# Designing an antibody Fv against an archaeal PemK/MazF toxin

The target was an archaeal type II toxin-antitoxin system toxin of the PemK/MazF family.

Target sequence: MIIMSKPKFVEGDIVYCHLPKKEKAEFMENKLSLLLIKRSYGNFNVCRITKKLWKGVLTFKITNEDLEEGKLKAIPSYVVLEDIFTVNERRFSKRKKGKLKENVLDKIKEEIRKSIV

Starting Fv, numbered sequentially along each chain: VH: QVQLVQSGAEVKKPGASVKVSCKASGYSFSDDKYHWVRQAPGQGLEWIGKIDLEDGDKHFNQKFEDRATLTVDRSTSTVYMELSSLRSEDTAVYYCAKEYEDALKYWGQGTTVTVSS VL: DIQMTQSPSSLSASVGDRVTITCRTSGNVDDDLAWYQQKPGKAPKLLIYNADNLADAVPSRFSGSGSGTDYTLTISSLQPEDFATYYCQHSYDDPWTFGGGTKVEIK

Predicted starting complex, target first:
Amino acid sequence: MIIMSKPKFVEGDIVYCHLPKKEKAEFMENKLSLLLIKRSYGNFNVCRITKKLWKGVLTFKITNEDLEEGKLKAIPSYVVLEDIFTVNERRFSKRKKGKLKENVLDKIKEEIRKSIV
Amino acid sequence: QVQLVQSGAEVKKPGASVKVSCKASGYSFSDDKYHWVRQAPGQGLEWIGKIDLEDGDKHFNQKFEDRATLTVDRSTSTVYMELSSLRSEDTAVYYCAKEYEDALKYWGQGTTVTVSS
Amino acid sequence: DIQMTQSPSSLSASVGDRVTITCRTSGNVDDDLAWYQQKPGKAPKLLIYNADNLADAVPSRFSGSGSGTDYTLTISSLQPEDFATYYCQHSYDDPWTFGGGTKVEIK
């Protein structure tokens, strides 16, 4: 008998994780992050979520109306689209802090796609 | 290892101000959230407020909003809490703490502030 | 503001006992709840965060449970080093607030 279980983490989930700093062997610790795209071997492409709107940085604004589950503690918050990280799910917080509505996740993916052109 | 080292004990008269320092080491200082908590003799823990170093935002327990000031010196990796118009009931141990996953994981050793005539 | 009601305020127990401490919140805190241990003269130590996540280096005899407005800290087999005061605390919104504490005493 095969025991079926739900995936622990899926695209659109919001978690805490450590993110590597550019050109350094250090981490940005405990950063709120959006799981953007699931990859092989439990890896995800993730974007940082911040409450600060950074000058000249491509971001996507979100509020609690954009969430299917959970709560943002800073309103509005900004998904930083210019910095995409690959992080293994074993490094995520044990509990997710929220989840974006699927249509909002789709809009974020479209914004990233448009920025490549 | 993360360490928070606080300034030494203070004795003050009613009406004075006190400024407690909290020096952080063993991790990246930027983008962290720091909290202040106090404990009067024989009493429980009381949250004073927090500072978010990502954007400088500050939030206070309403009880302290008019008297508490939170500042940071990034060059020394030090956060400060100043409490003005001191009264005898402000006699307490004052703790700084660093946030991790919506909890207070790292704590300073505490600073005893005594307010007496 | 969300208020935290912790019970009991104190209890006496023997080594090996199962100890249960409850924390009731005045509004839903959606598992944004932590438990701390504090010994006399020391800073508090994080035991449990997110209601049921065991913090690093905390013995497995500590566990958290509950949801919504009702949360519980359990010590499955009390050890001599567990005699301390325990606090719950929510981080759901500002201000963060602590429970009144539960003093766990020997015997």

All structures and binding outcomes here were predicted by computer, and none was measured.

## The heavy CDR loops and light CDR-L3

The first design combined heavy S28V and light S91W. Heavy S28 had hydrogen-bonded to target K21, and light S91 to target K73 through a backbone contact. The modelled interaction got weaker. The valine lay against target E26, giving up the K21 bond. The tryptophan kept the K73 bond, but salt bridges from heavy D102 to target K73 and from light D32 to target K97 disappeared, perhaps through crowding.

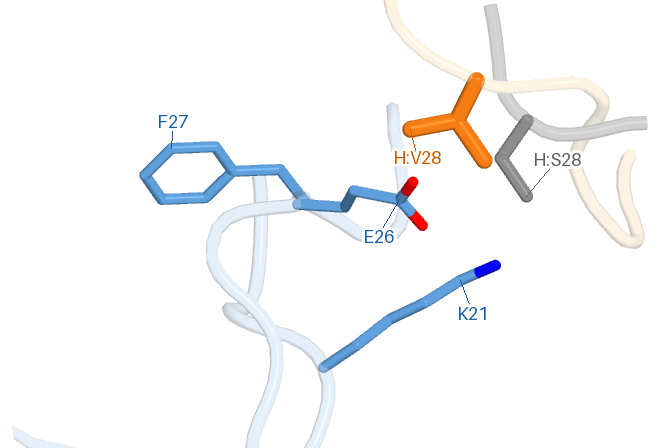
Heavy S28V near target K21, E26 and F27, with the old side chain gray, the new one orange and target residues blue. Dashes in these pictures mark polar contacts in a single prediction; the text counts only contacts that most of the models share.

Heavy E54D and D57Q altered two acids in CDR-H2. E54 had paired with target R48 and hydrogen-bonded to target T50 and K52, while D57 formed a salt bridge with target K51. A large predicted loss followed, with no reliable docking. Aspartate keeps the charge but shortens the reach, and glutamine is neutral, so either could have loosened the hold on this basic patch.

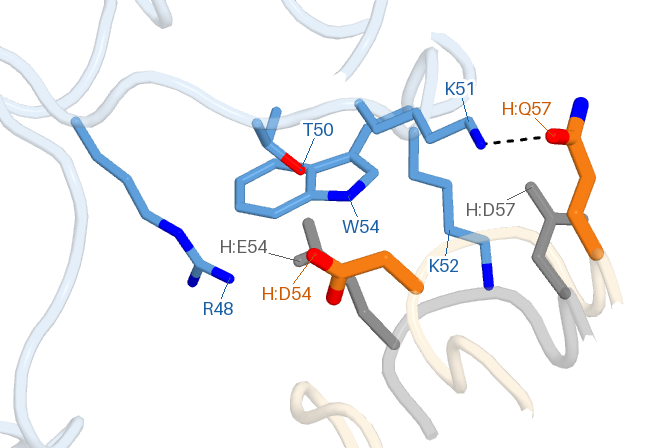
Heavy E54D and D57Q beside target R48, T50, K51, K52 and W54.

Next came heavy D52N and D102W. D52 had paired with target K51, while D102 hydrogen-bonded to target Y16 and bridged target K73 and K97. The modelled interaction became much weaker, and the complex could not be placed with confidence. Removing two negative charges that faced lysines was the likely cause.

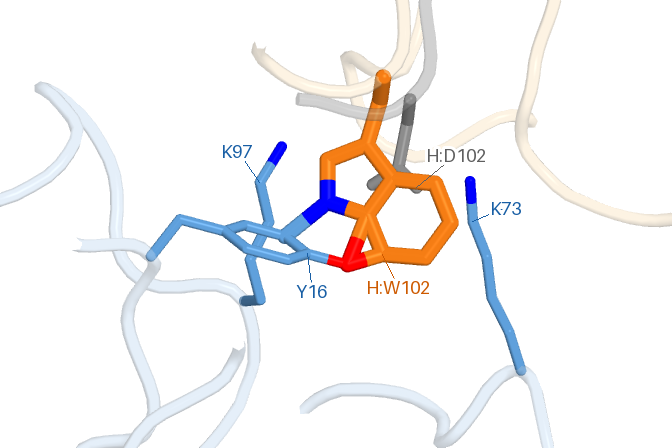
Heavy D102W with target Y16, K73 and K97.

Heavy E54H and D57G revisited the acids facing target R48 and K51. This was a large predicted loss, without a dependable pose. Histidine and glycine offer no negative charge, and glycine may also have made the loop floppier.

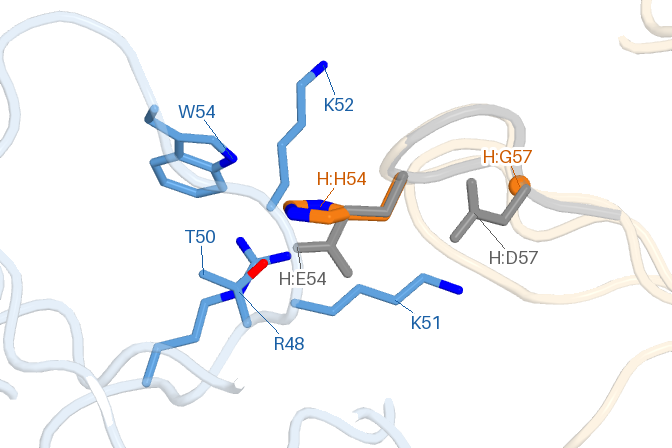
Heavy E54H and D57G, overlaid on the parent's pose, near target R48, K51 and K52.

## Around target K71, K73 and K97

Light D32Y and Y92A were made together. D32 had formed salt bridges with target K73 and K97, and Y92 had rested against target K71. The result was a predicted gain, and this design became the parent sequence.

The new tyrosine lay against both lysines and hydrogen-bonded to the backbone of target K71, while the alanine only grazed target K73. Light D30 now touched target K71. Heavy E54 and D57 added salt bridges to target K31 and K52, respectively, although E54 lost its bond to target T50. Lysine has a long hydrocarbon stem that suits an aromatic ring, which may explain why this acid was replaceable. Neither mutation was tested alone, so the credit belongs to the pair.

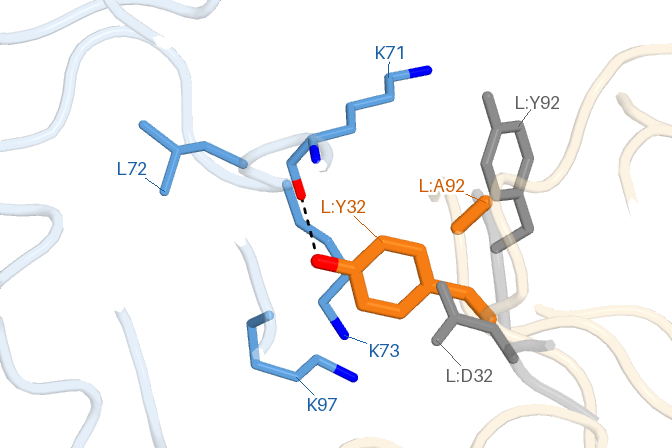
Light D32Y and Y92A with target K71, L72, K73 and K97.

Heavy D102T was paired with light N50K. D102 still contacted target Y16, K73 and K97, and N50 hydrogen-bonded to target R95 and K97. Predicted binding fell sharply, leaving no trustworthy pose. Deleting an acid while adding a lysine probably made this positive surface harder to approach.

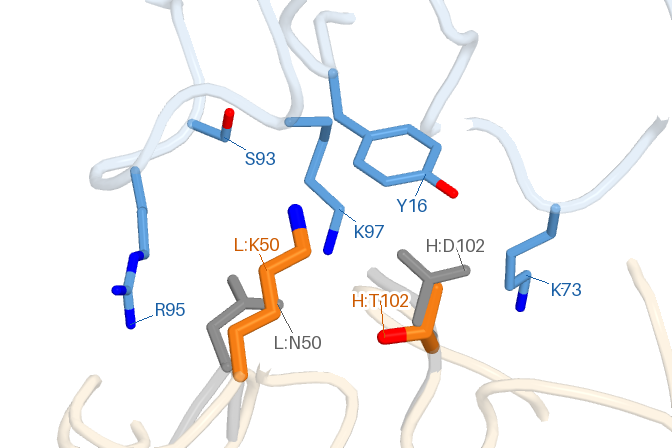
Heavy D102T and light N50K, overlaid on the parent's pose, near target Y16, K73, R95 and K97.

Light Y32W and S91R changed the tyrosine nestled among target K71, K73 and K97 and the serine with a backbone bond to target K73. The modelled interaction weakened greatly, and docking was uncertain. Tryptophan is bulkier and lacks tyrosine's hydroxyl, while arginine may have been repelled by the lysines.

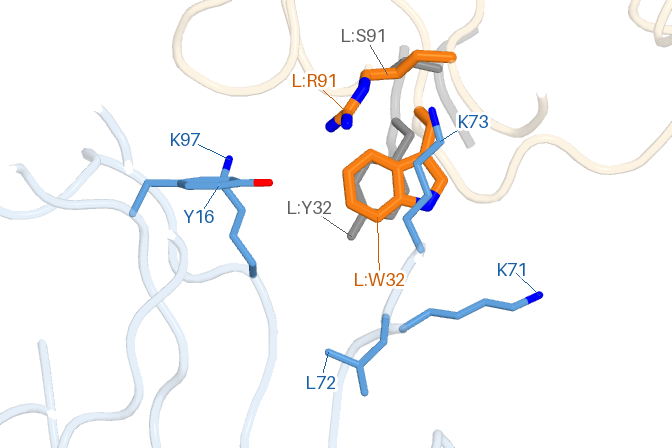
Light Y32W and S91R near target Y16, K71, K73 and K97.

Heavy D102N and light L54F followed. The aspartate had paired with target K73 and K97, and the leucine had a backbone hydrogen bond to target K94. The predicted loss was large, with no convincing placement. Asparagine nearly matches aspartate in shape, which suggests that the charge mattered, though the phenylalanine may have contributed.

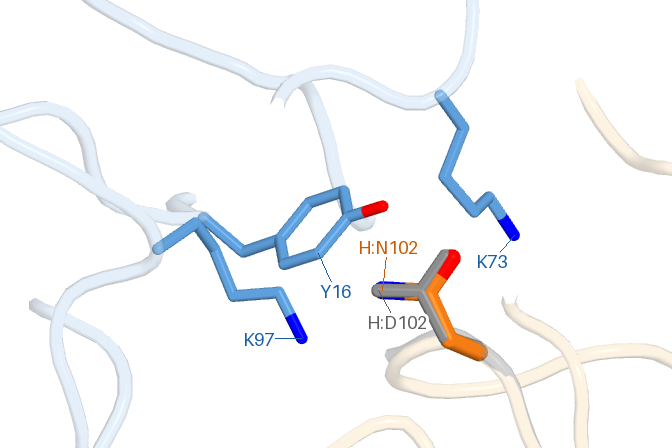
Heavy D102N, overlaid on the parent's pose, with target Y16, K73 and K97.

Heavy E99I replaced a residue that only brushed target N30 and K73, while light Y32R replaced the ring against target K73 and K97. The modelled interaction was far weaker and the pose unreliable. Arginine among lysines was the obvious suspect, but losing a nearby acid could also have hurt.

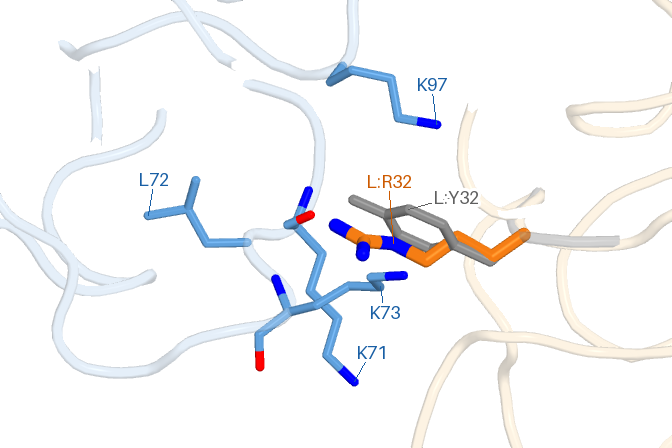
Light Y32R, overlaid on the parent's pose, among target K71, K73 and K97.

## Around target N30, K31 and R48

Heavy E54K reversed the charge that bridged target K31 and R48. It came with light D94Y, at a position without lasting target contact. Together they produced a large predicted loss and no well-defined complex. Repulsion from those two basic residues seems likely, and all three replacements of heavy E54 had now fared badly, each alongside another mutation.

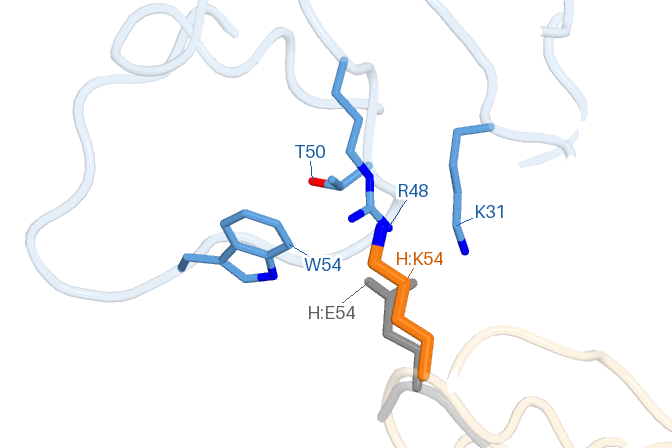
Heavy E54K, overlaid on the parent's pose, near target K31, R48, T50 and W54.

Heavy K98Y and E101Y added two rings to CDR-H3. K98 had made only faint contact with target E29, while E101 lay against target Y16 and S93 and had a backbone hydrogen bond to target N30. The modelled interaction got much weaker. Heavy Y98 found no stable partner, and Y101 touched target Y16 and N30. The Fv shifted, bringing light D52 onto target K94 and R95 but separating heavy D31 and E54 from target K31. The added bulk may have forced that move.

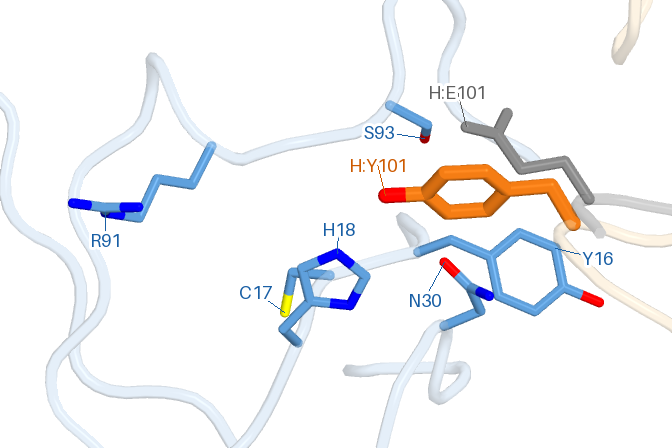
Heavy E101Y near target Y16, H18, N30 and S93.

In heavy D31R with light Y49V, the aspartate had touched target M28 and K31, and the framework tyrosine had skimmed target K94. This was a predicted loss. The arginine kept a backbone bond to target K31 but sat close to target R48, where like charges probably repelled. The valine made no consistent contact, and light D30 slipped off target K71.

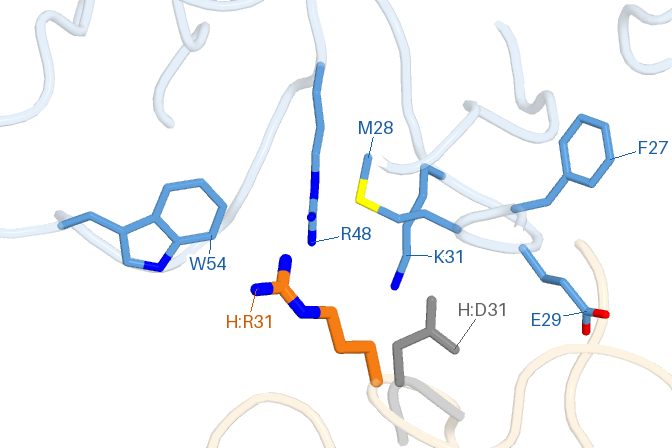
Heavy D31R near target M28, E29, K31 and R48.

Heavy Y100T and light S91D changed residues that had touched target N30 and K73, respectively. Predicted binding dropped steeply, with no credible docking. Threonine may have been too small to cover N30. The earlier contacts do not show why an acid near K73 failed to compensate.

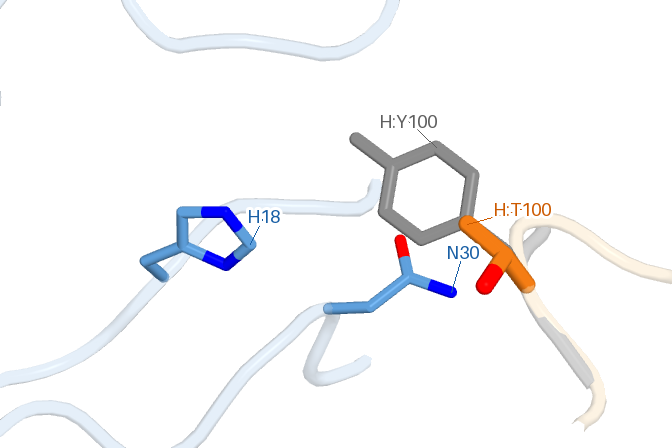
Heavy Y100T with target H18 and N30.

## CDR-H1 and CDR-L2

Heavy Y27R was combined with light N50Y. Y27 had rested on target E29, and N50 had hydrogen-bonded to target R95 and K97. The modelled interaction got stronger, and both mutations were kept.

The arginine had no persistent target contact. The tyrosine retained the backbone bond to target R95 and stacked against both R95 and K97. Heavy E101 took over the K97 salt bridge from heavy D102, while light Y32 lost touch with that lysine. A ring against long basic side chains again offered a plausible explanation, though its effect was not isolated.

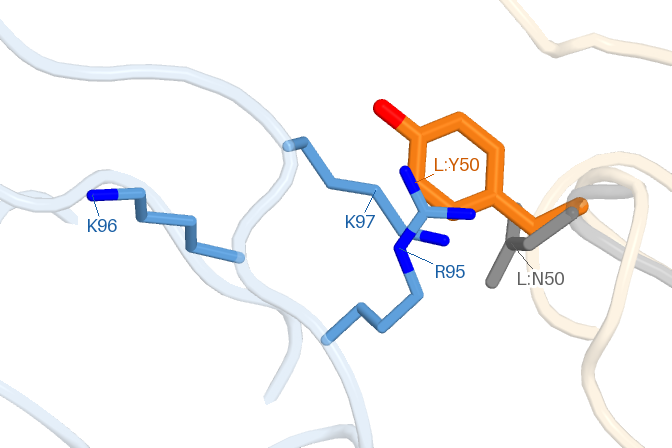
Light N50Y with target R95, K96 and K97.

## The whole interface

That design was the best overall, carrying heavy Y27R and light D32Y, N50Y and Y92A. It had a confidently modelled interface and a large predicted gain over the starting Fv.

Its sequence: VH: QVQLVQSGAEVKKPGASVKVSCKASGRSFSDDKYHWVRQAPGQGLEWIGKIDLEDGDKHFNQKFEDRATLTVDRSTSTVYMELSSLRSEDTAVYYCAKEYEDALKYWGQGTTVTVSS VL: DIQMTQSPSSLSASVGDRVTITCRTSGNVDDYLAWYQQKPGKAPKLLIYYADNLADAVPSRFSGSGSGTDYTLTISSLQPEDFATYYCQHSADDPWTFGGGTKVEIK

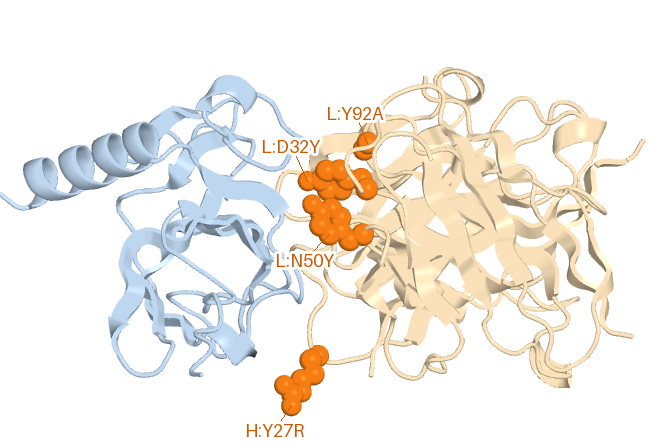
The final complex, with the target pale blue, the Fv pale orange and changed side chains as orange spheres.

The predictions favored acids facing this largely basic site: heavy D31 at target K21, heavy E54 at target K31 and R48, and heavy D52, D55 and D57 around target K51 and K52. Heavy E101 and D102 served target K97 and K73, while light D30, D31 and D52 met target K71 and R95.

They also favored tyrosines at light 32 and 50, against the basic side chains, and at heavy 100, over target N30. Light 91 did best as a small serine. With the caveat that every mutation came in a pair, the changes to avoid were neutralizing heavy D102, shortening or neutralizing heavy E54, adding bulk at heavy 98 and 101, and putting lysine or arginine directly opposite the target's positive charges.